# Changing a nanobody against Cas2, step by step

The target is the CRISPR-associated endoribonuclease Cas2 from Pyrodictiaceae.

Target sequence: MIVIVAYDISDDYKRDRAAKLLLSMGFQRIQRSLYAARGGREKARQVAAALKRIIDPVTDRVDIILVHDHTWETRIVIGEGANIPGAKPKPGVTLA

Starting nanobody, numbered sequentially along the chain: EVQLVESGGGLVQAGGSLRLSCVASGIDGDLYFTAWYRQPPGNERDWVATIIDGDNFLADSVKGRFTVSRDNAKNTLYLQMNSLEPEDTATYYCWDADSNIWGQGTLVTVSS

Predicted starting complex, target first:
């Protein structure tokens, strides 16, 4: 299973802390506000509890989605994302 | 200015234990968003563990065997590794998200 986290956080400080929390929990940055990690329901619940401590429940939103490994591995990706901070190329992808 | 130094690695028999330390220097705050990663020989770095607000978050492969703790007074992150297996052989790194700095790593070798 893959845990996908997407967020919309208004406050710059809280947004930065959410990113750092996800990275410290082994998430990979896919886009500026889209993160993914290997894990199941327990990891999803742990992440939800941790992010709940950071966000403003009135103005902010977090969606946490679980998908099967194959669904994630076969996703359609358009563009290189060169301006996404800390994003890494997909393992095993030939760029040429 | 910020530096992270891991220590406590070594050679250990399967079933044994080690305790790793990650000491931060030059940091202006705490190690709040700091995690343990490991890189097995010939492989990519994998997330191992973090501690947030006293709660451990662990990769499935180390659950029940590893524990992470923090001593904020010493700016030190610890990884207690028990019931070590040959598959745990890797260079272990600590990483600080705030500074985006990695330590130099400490090698753990688990013999069968």
């Amino acid at each position: 299973m893959i845990v996908i986290v997407a967020y919309d956080i208004s406050d710059d400080y809280k947004r930065d802390r959410a990113a750092k929390l996800l990275l410290s929990m082994g998430f990979q940055r896919i886009q500026r506000s889209l993160y993914a990690a290997r894990g199941g329901r327990e990891k999803a619940r742990q992440v939800a509890a941790a992010l709940k401590r950071i966000i403003d429940p009135v103005t902010d939103r977090v969606d946490i989605i679980l998908v099967h490994d194959h669904t994630w591995e076969t996703r359609i990706v358009i563009g290189e994302g060169a301006n996404i901070p800390g994003a890494k190329p997909k393992p095993g992808v030939t760029l040429a | 200015e910020v530096q992270l130094v891991e220590s406590g690695g070594g050679l250990v028999q399967a079933g044994g234990s080690l305790r790793l330390s990650c000491v931060a220097s030059g940091i202006d705050g705490d190690l709040y968003f700091t995690a343990w990663y490991r890189q097995p020989p010939g492989n990519e770095r994998d997330w191992v563990a973090t501690i947030i607000d006293g709660d451990n978050f662990l990769a499935d492969s180390v659950k029940g065997r590893f524990t992470v703790s923090r001593d904020n007074a010493k700016n030190t992150l610890y990884l207690q590794m028990n019931s070590l297996e040959p598959e745990d052989t890797a260079t272990y790194y600590c990483w600080d998200a705030d500074s985006n700095i990695w330590g130099q790593g400490t090698l753990v070798t688990v013999s069968s």

Every structure here is predicted, and every verdict on binding is calculated from those models rather than measured.

## CDR2 and the neighboring loops

The first step, p.Asn56Thr in the nanobody's CDR2, underperforms the starting design in silico. Asn56 only grazes target Gln46, and the threonine variant cannot be placed reliably, so contacts offer no explanation. The starting design remains the current lead.

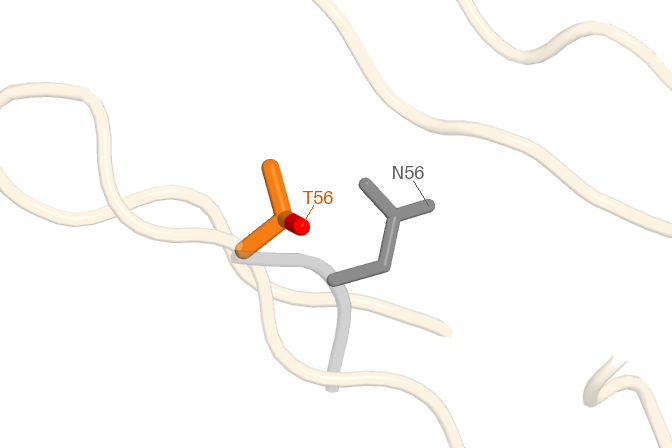
The p.Asn56Thr site, with no target residue near enough to draw; close-ups show old side chains in gray, new ones in orange and target residues in blue. Each close-up shows one of several predicted models, with close polar atoms joined by dashes; the text counts only contacts that most of the models share.

Next, p.Asp53Gln in CDR2 is paired with p.Asp98Glu in CDR3, and computed binding goes down. In the current lead, Asp53 forms a salt bridge with target Arg53, and Asp98 with target Lys20. Glutamine removes a charge and glutamate lengthens a side chain. Either could disturb a bridge, but the model is too uncertain to tell, and neither is kept.

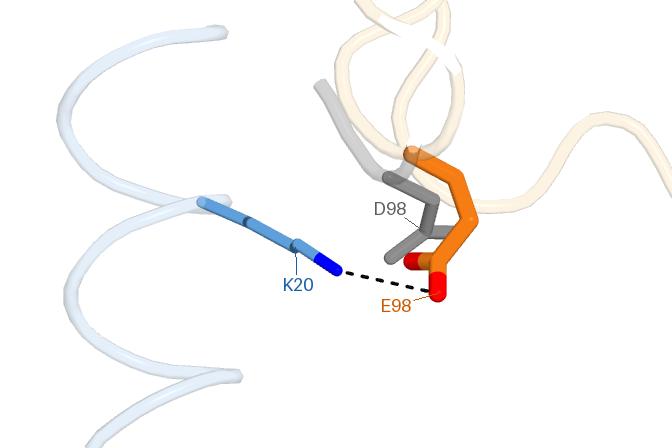
The p.Asp98Glu change beside target Lys20.

The calculation favors p.Phe57Tyr in CDR2, which becomes the current lead. Phenylalanine rests against target Met25 and Gln46; tyrosine keeps these contacts and also reaches Ala50. Its hydroxyl probably extends the ring's coverage of the target's helical surface.

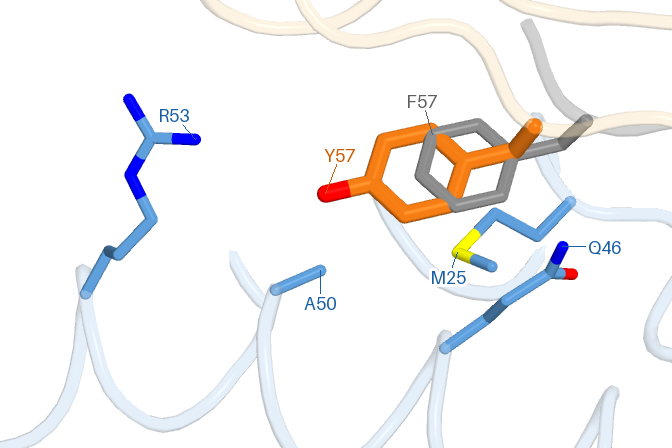
The p.Phe57Tyr change with target Met25, Gln46, Ala50 and Arg53.

Combining p.Phe33Asp in CDR1 with p.Asp53Ser sends computed binding sharply down, and the pair is dropped. Phe33 lies against target Arg17, Lys20 and Leu21, while Asp53 supplies a salt bridge. No dependable pose emerges for the variant, but trading a large nonpolar ring for a small acid may be costly even beside basic residues.

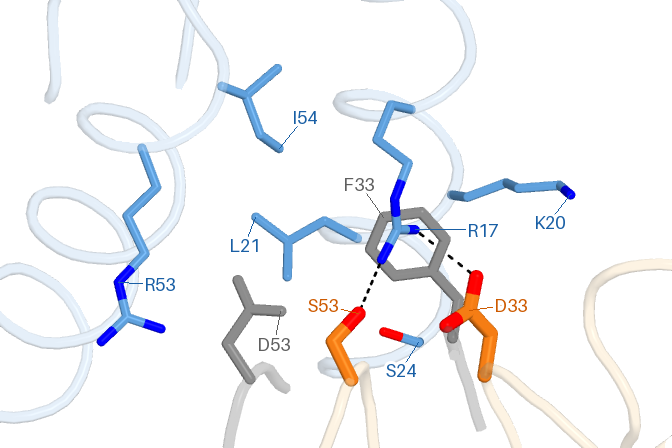
The p.Phe33Asp and p.Asp53Ser changes with target Arg17, Lys20, Leu21, Ser24, Arg53 and Ile54.

With p.Gly54Asp and p.Asp55Ala in CDR2, the design outperforms the current lead in silico and replaces it. Position 54 has no stable target contact before or after, and Ala55 merely brushes target Arg53, where Asp55 made a salt bridge. The gains lie elsewhere: nanobody Tyr37 meets target Gly26, Trp47 meets Lys43, and Thr50 hydrogen-bonds to the backbone of Ser24. The binder may be seating differently, though neither change can be credited alone.

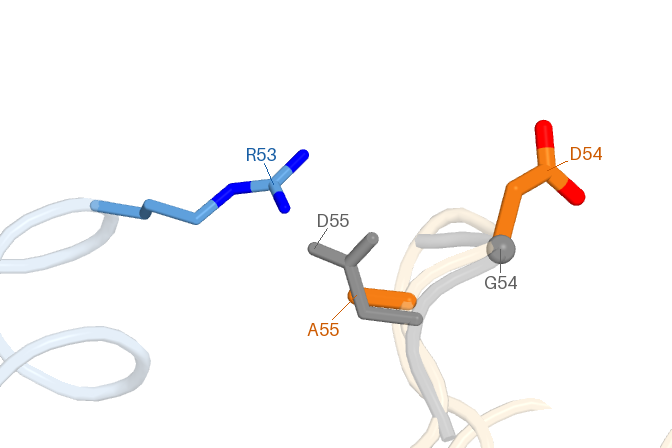
The p.Gly54Asp and p.Asp55Ala changes near target Arg53.

## Around target Leu21 and Arg53

Computed binding goes up with p.Phe33Ile and p.Ile52Leu, and both are carried forward. Ile33 holds target Lys20 and Leu21 but lets go of Arg17. Where Ile52 touched only Leu21, Leu52 also reaches target Ala50, Arg53 and Ile54, suggesting a better fit to this largely nonpolar patch. Nanobody Asp54 now forms a salt bridge with Arg53. At target Ser24, Tyr37 gains a contact and Thr50 exchanges packing for another hydrogen bond.

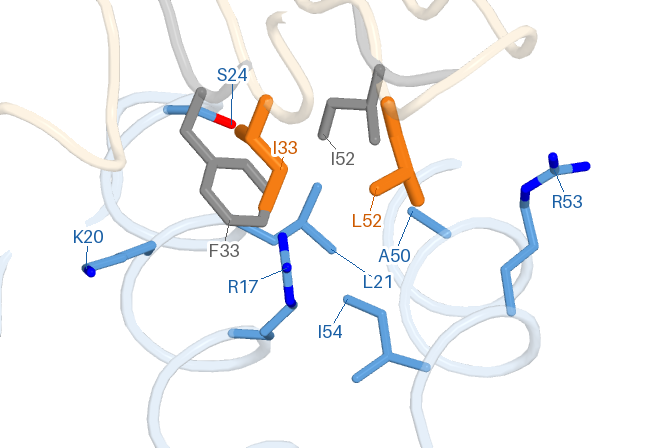
The p.Phe33Ile and p.Ile52Leu changes with target Arg17, Lys20, Leu21, Ser24, Ala50, Arg53 and Ile54.

The following step, p.Ile33Leu, is disfavored by the calculation, so isoleucine stays. Leucine retains target Lys20 and Leu21 and adds Ser24, but nanobody Ala97 loses its contact with Lys20. The two side chains are isomers, so the difference probably lies in where they branch.

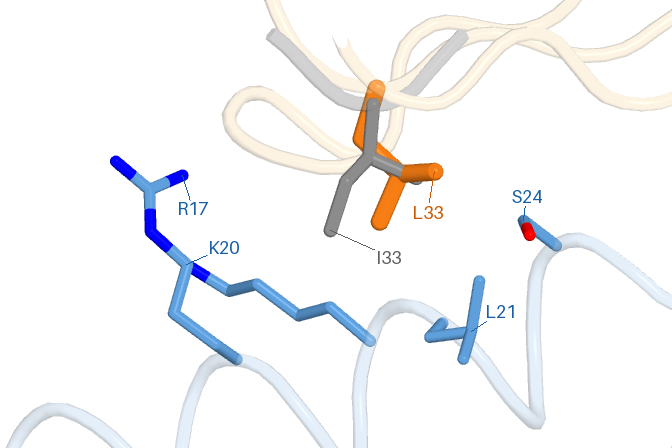
The p.Ile33Leu change with target Arg17, Lys20, Leu21 and Ser24.

After p.Asp53Asn, computed binding is essentially unchanged, and the current lead stands. By now nanobody Asp53 hardly reaches target Arg53, and asparagine finds no lasting partner. Its charge seems dispensable in this setting, perhaps because Asp54 provides the salt bridge.

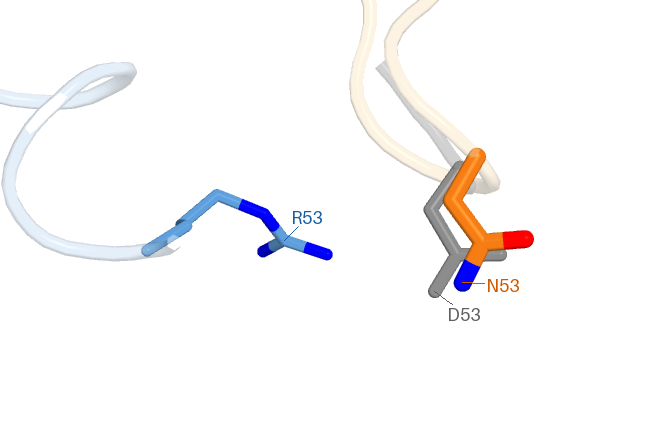
The p.Asp53Asn change near target Arg53.

The p.Tyr57Lys change underperforms by a wide margin in silico and is discarded. Lysine still touches target Met25 and Gln46 but misses Ala50. Nanobody Leu52 also loses Arg53 and Ile54, and Tyr37 loses Ser24. A flexible, positive chain is probably a poor substitute for a flat ring, especially near a target arginine.

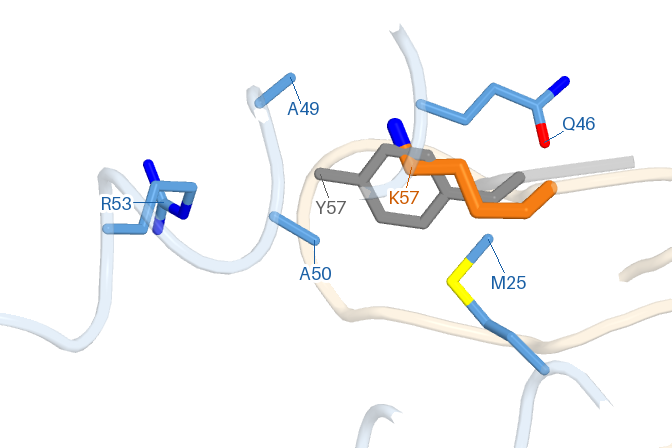
The p.Tyr57Lys change with target Met25, Gln46, Ala49, Ala50 and Arg53.

Introducing p.Leu52Phe and p.Tyr57Trp together lowers computed binding, leaving the current lead in place. Phe52 keeps target Leu21, Arg53 and Ile54 but loses Ala50. Trp57 adds Arg53 to tyrosine's contacts, and nanobody Asp53 regains its salt bridge there. The larger rings may crowd each other, since the added contacts bring no net benefit.

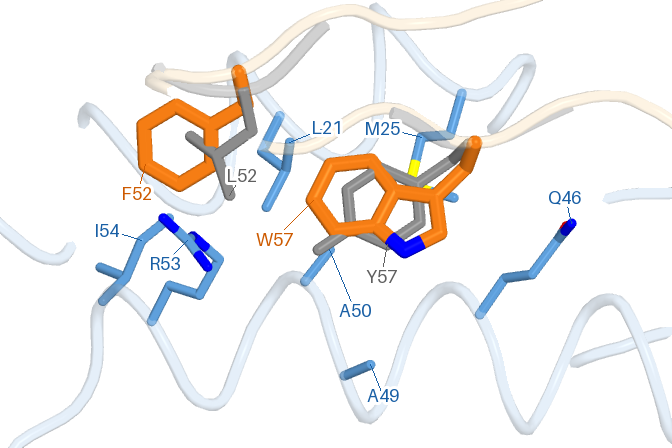
The p.Leu52Phe and p.Tyr57Trp changes with target Leu21, Met25, Gln46, Ala49, Ala50, Arg53 and Ile54.

## Around target Gln46 and Ser24

The calculation disfavors p.Leu58Asn in CDR2, and leucine is retained. Both residues hydrogen-bond to target Gln46 through their backbone, so the contacts do not account for the drop.

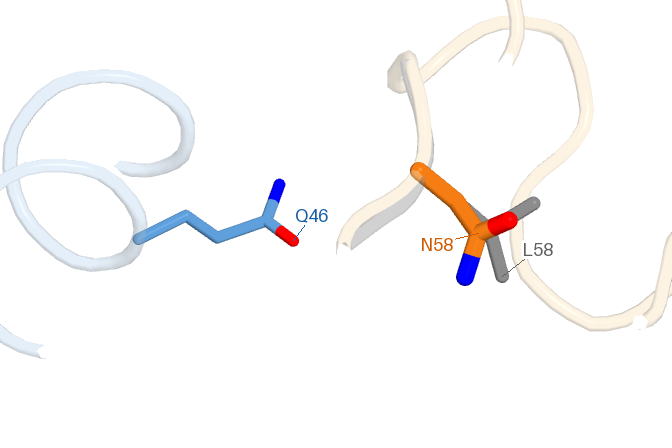
The p.Leu58Asn change beside target Gln46.

Back in CDR1, p.Ile33Met underperforms in silico and is set aside. Like leucine, methionine adds target Ser24 to Lys20 and Leu21. Meanwhile, nanobody Tyr37 loses its contact with Ser24, Thr50 loses a hydrogen bond to it, and Leu52 slips off target Ile54. Reaching toward Ser24 from position 33 appears to unsettle neighboring contacts.

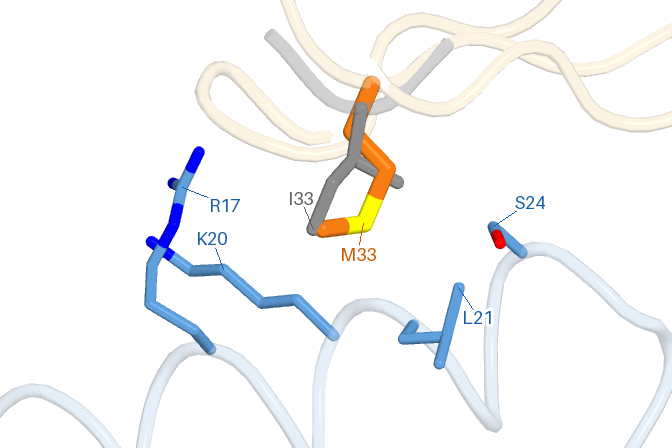
The p.Ile33Met change with target Arg17, Lys20, Leu21 and Ser24.

With p.Asn56Tyr, computed binding stays about level, and the change is not adopted. Tyrosine, like asparagine, only skims target Gln46, so its extra bulk apparently finds little to rest against.

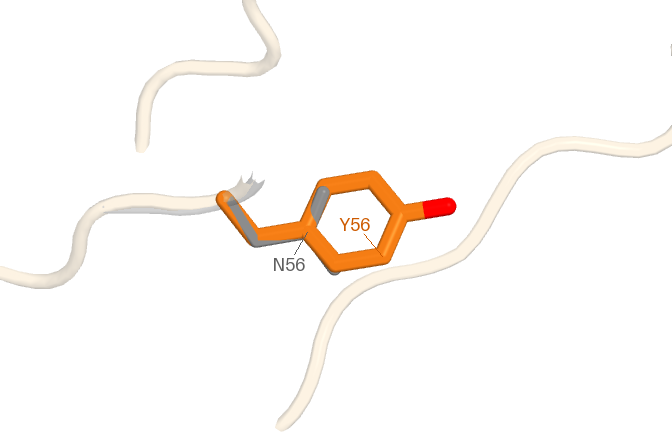
The p.Asn56Tyr site, with no target residue near enough to draw.

The CDR2 pair p.Thr50Ser and p.Leu58Met is strongly disfavored by the calculation, and neither is kept. Met58 preserves the backbone hydrogen bond to target Gln46. Ser50 keeps the hydrogen bonds to target Ser24 and packs against it, but loses Met25. Threonine's methyl group may matter here, although position 58 could contribute too, having already proved sensitive on its own.

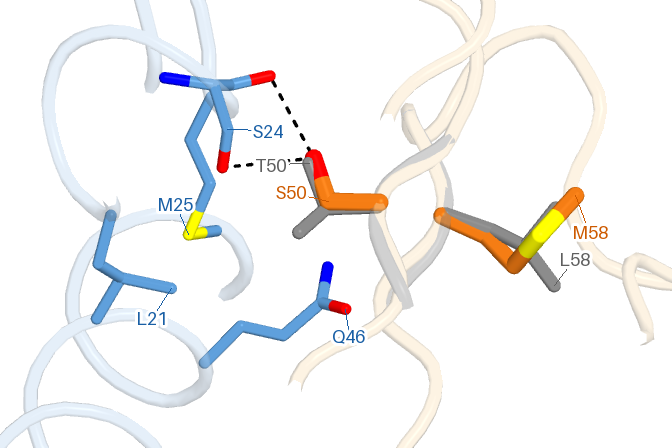
The p.Thr50Ser and p.Leu58Met changes with target Leu21, Ser24, Met25 and Gln46.

## Around target Arg17

In CDR1, p.Tyr32Asp outperforms the current lead in silico and takes its place. Tyrosine simply lies against target Arg17, whereas aspartate forms a salt bridge with it. Nanobody Asp53 also pairs with Arg17, and Thr50 packs against target Ser24 again. Complementary charge likely suits this arginine better than a neutral ring does.

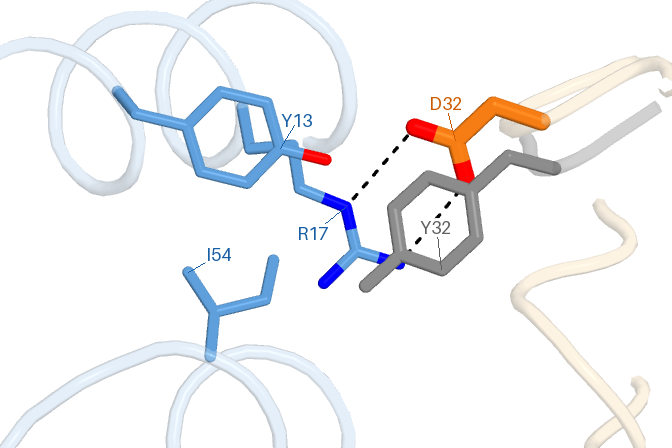
The p.Tyr32Asp change with target Tyr13, Arg17 and Ile54.

When p.Ile33Glu is combined with p.Leu58Tyr, computed binding falls steeply, and the current lead holds. Tyr58 maintains the backbone hydrogen bond to target Gln46. Ile33 by now packs against target Arg17, Lys20 and Leu21; glutamate gives this up for a salt bridge with Arg17, while nanobody Asp32 loses its own. The acids may compete for one partner while Leu21 loses cover, though the effect of Tyr58 cannot be separated out.

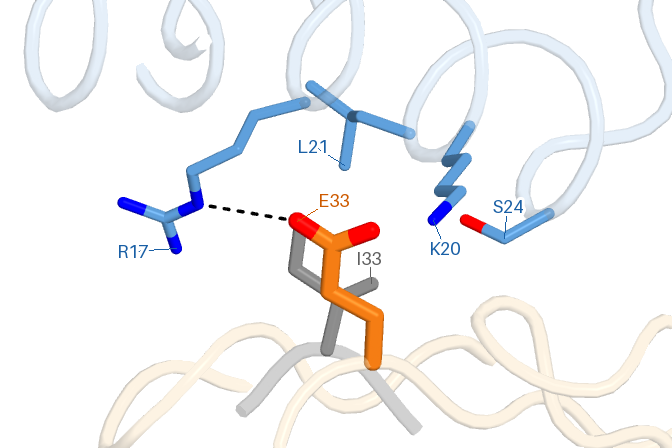
The p.Ile33Glu change with target Arg17, Lys20, Leu21 and Ser24.

## The interface as a whole

The best design carries p.Tyr32Asp, p.Phe33Ile, p.Ile52Leu, p.Gly54Asp, p.Asp55Ala and p.Phe57Tyr. It far outperforms the starting nanobody in silico, and its interface is predicted with confidence.

Its sequence is: EVQLVESGGGLVQAGGSLRLSCVASGIDGDLDITAWYRQPPGNERDWVATILDDANYLADSVKGRFTVSRDNAKNTLYLQMNSLEPEDTATYYCWDADSNIWGQGTLVTVSS

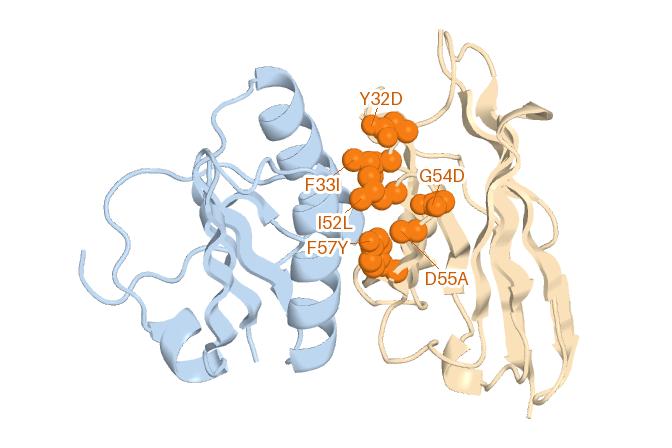
The final complex, with the target in pale blue, the nanobody in pale orange and side chains that differ from the start as orange spheres.

The predictions favor close-fitting, uncharged side chains over the target's helical surface: Ile33 against Lys20 and Leu21, Leu52 against Leu21, Ala50 and Ile54, and Tyr57 against Met25, Gln46 and Ala50. Nanobody Thr50 offers a hydroxyl to target Ser24 and packing to Met25, while Leu58 hydrogen-bonds to Gln46 through its backbone. Tyr37, Trp47 and Trp95, never changed here, cover target residues 23 to 26.

Around this core, the models favor opposite charges: nanobody Asp32 and Asp53 with target Arg17, Asp54 with Arg53, Asp98 with Lys20, and Lys63 with Glu42.

The calculations argue against leucine or methionine at nanobody position 33, threonine at 56, lysine at 57 and asparagine at 58. Acids at 33, serine at 50 and larger rings at 52 and 57 also look unpromising, though they are tested only in pairs. Above all, the predictions favor a new contact when it leaves the surrounding packing intact.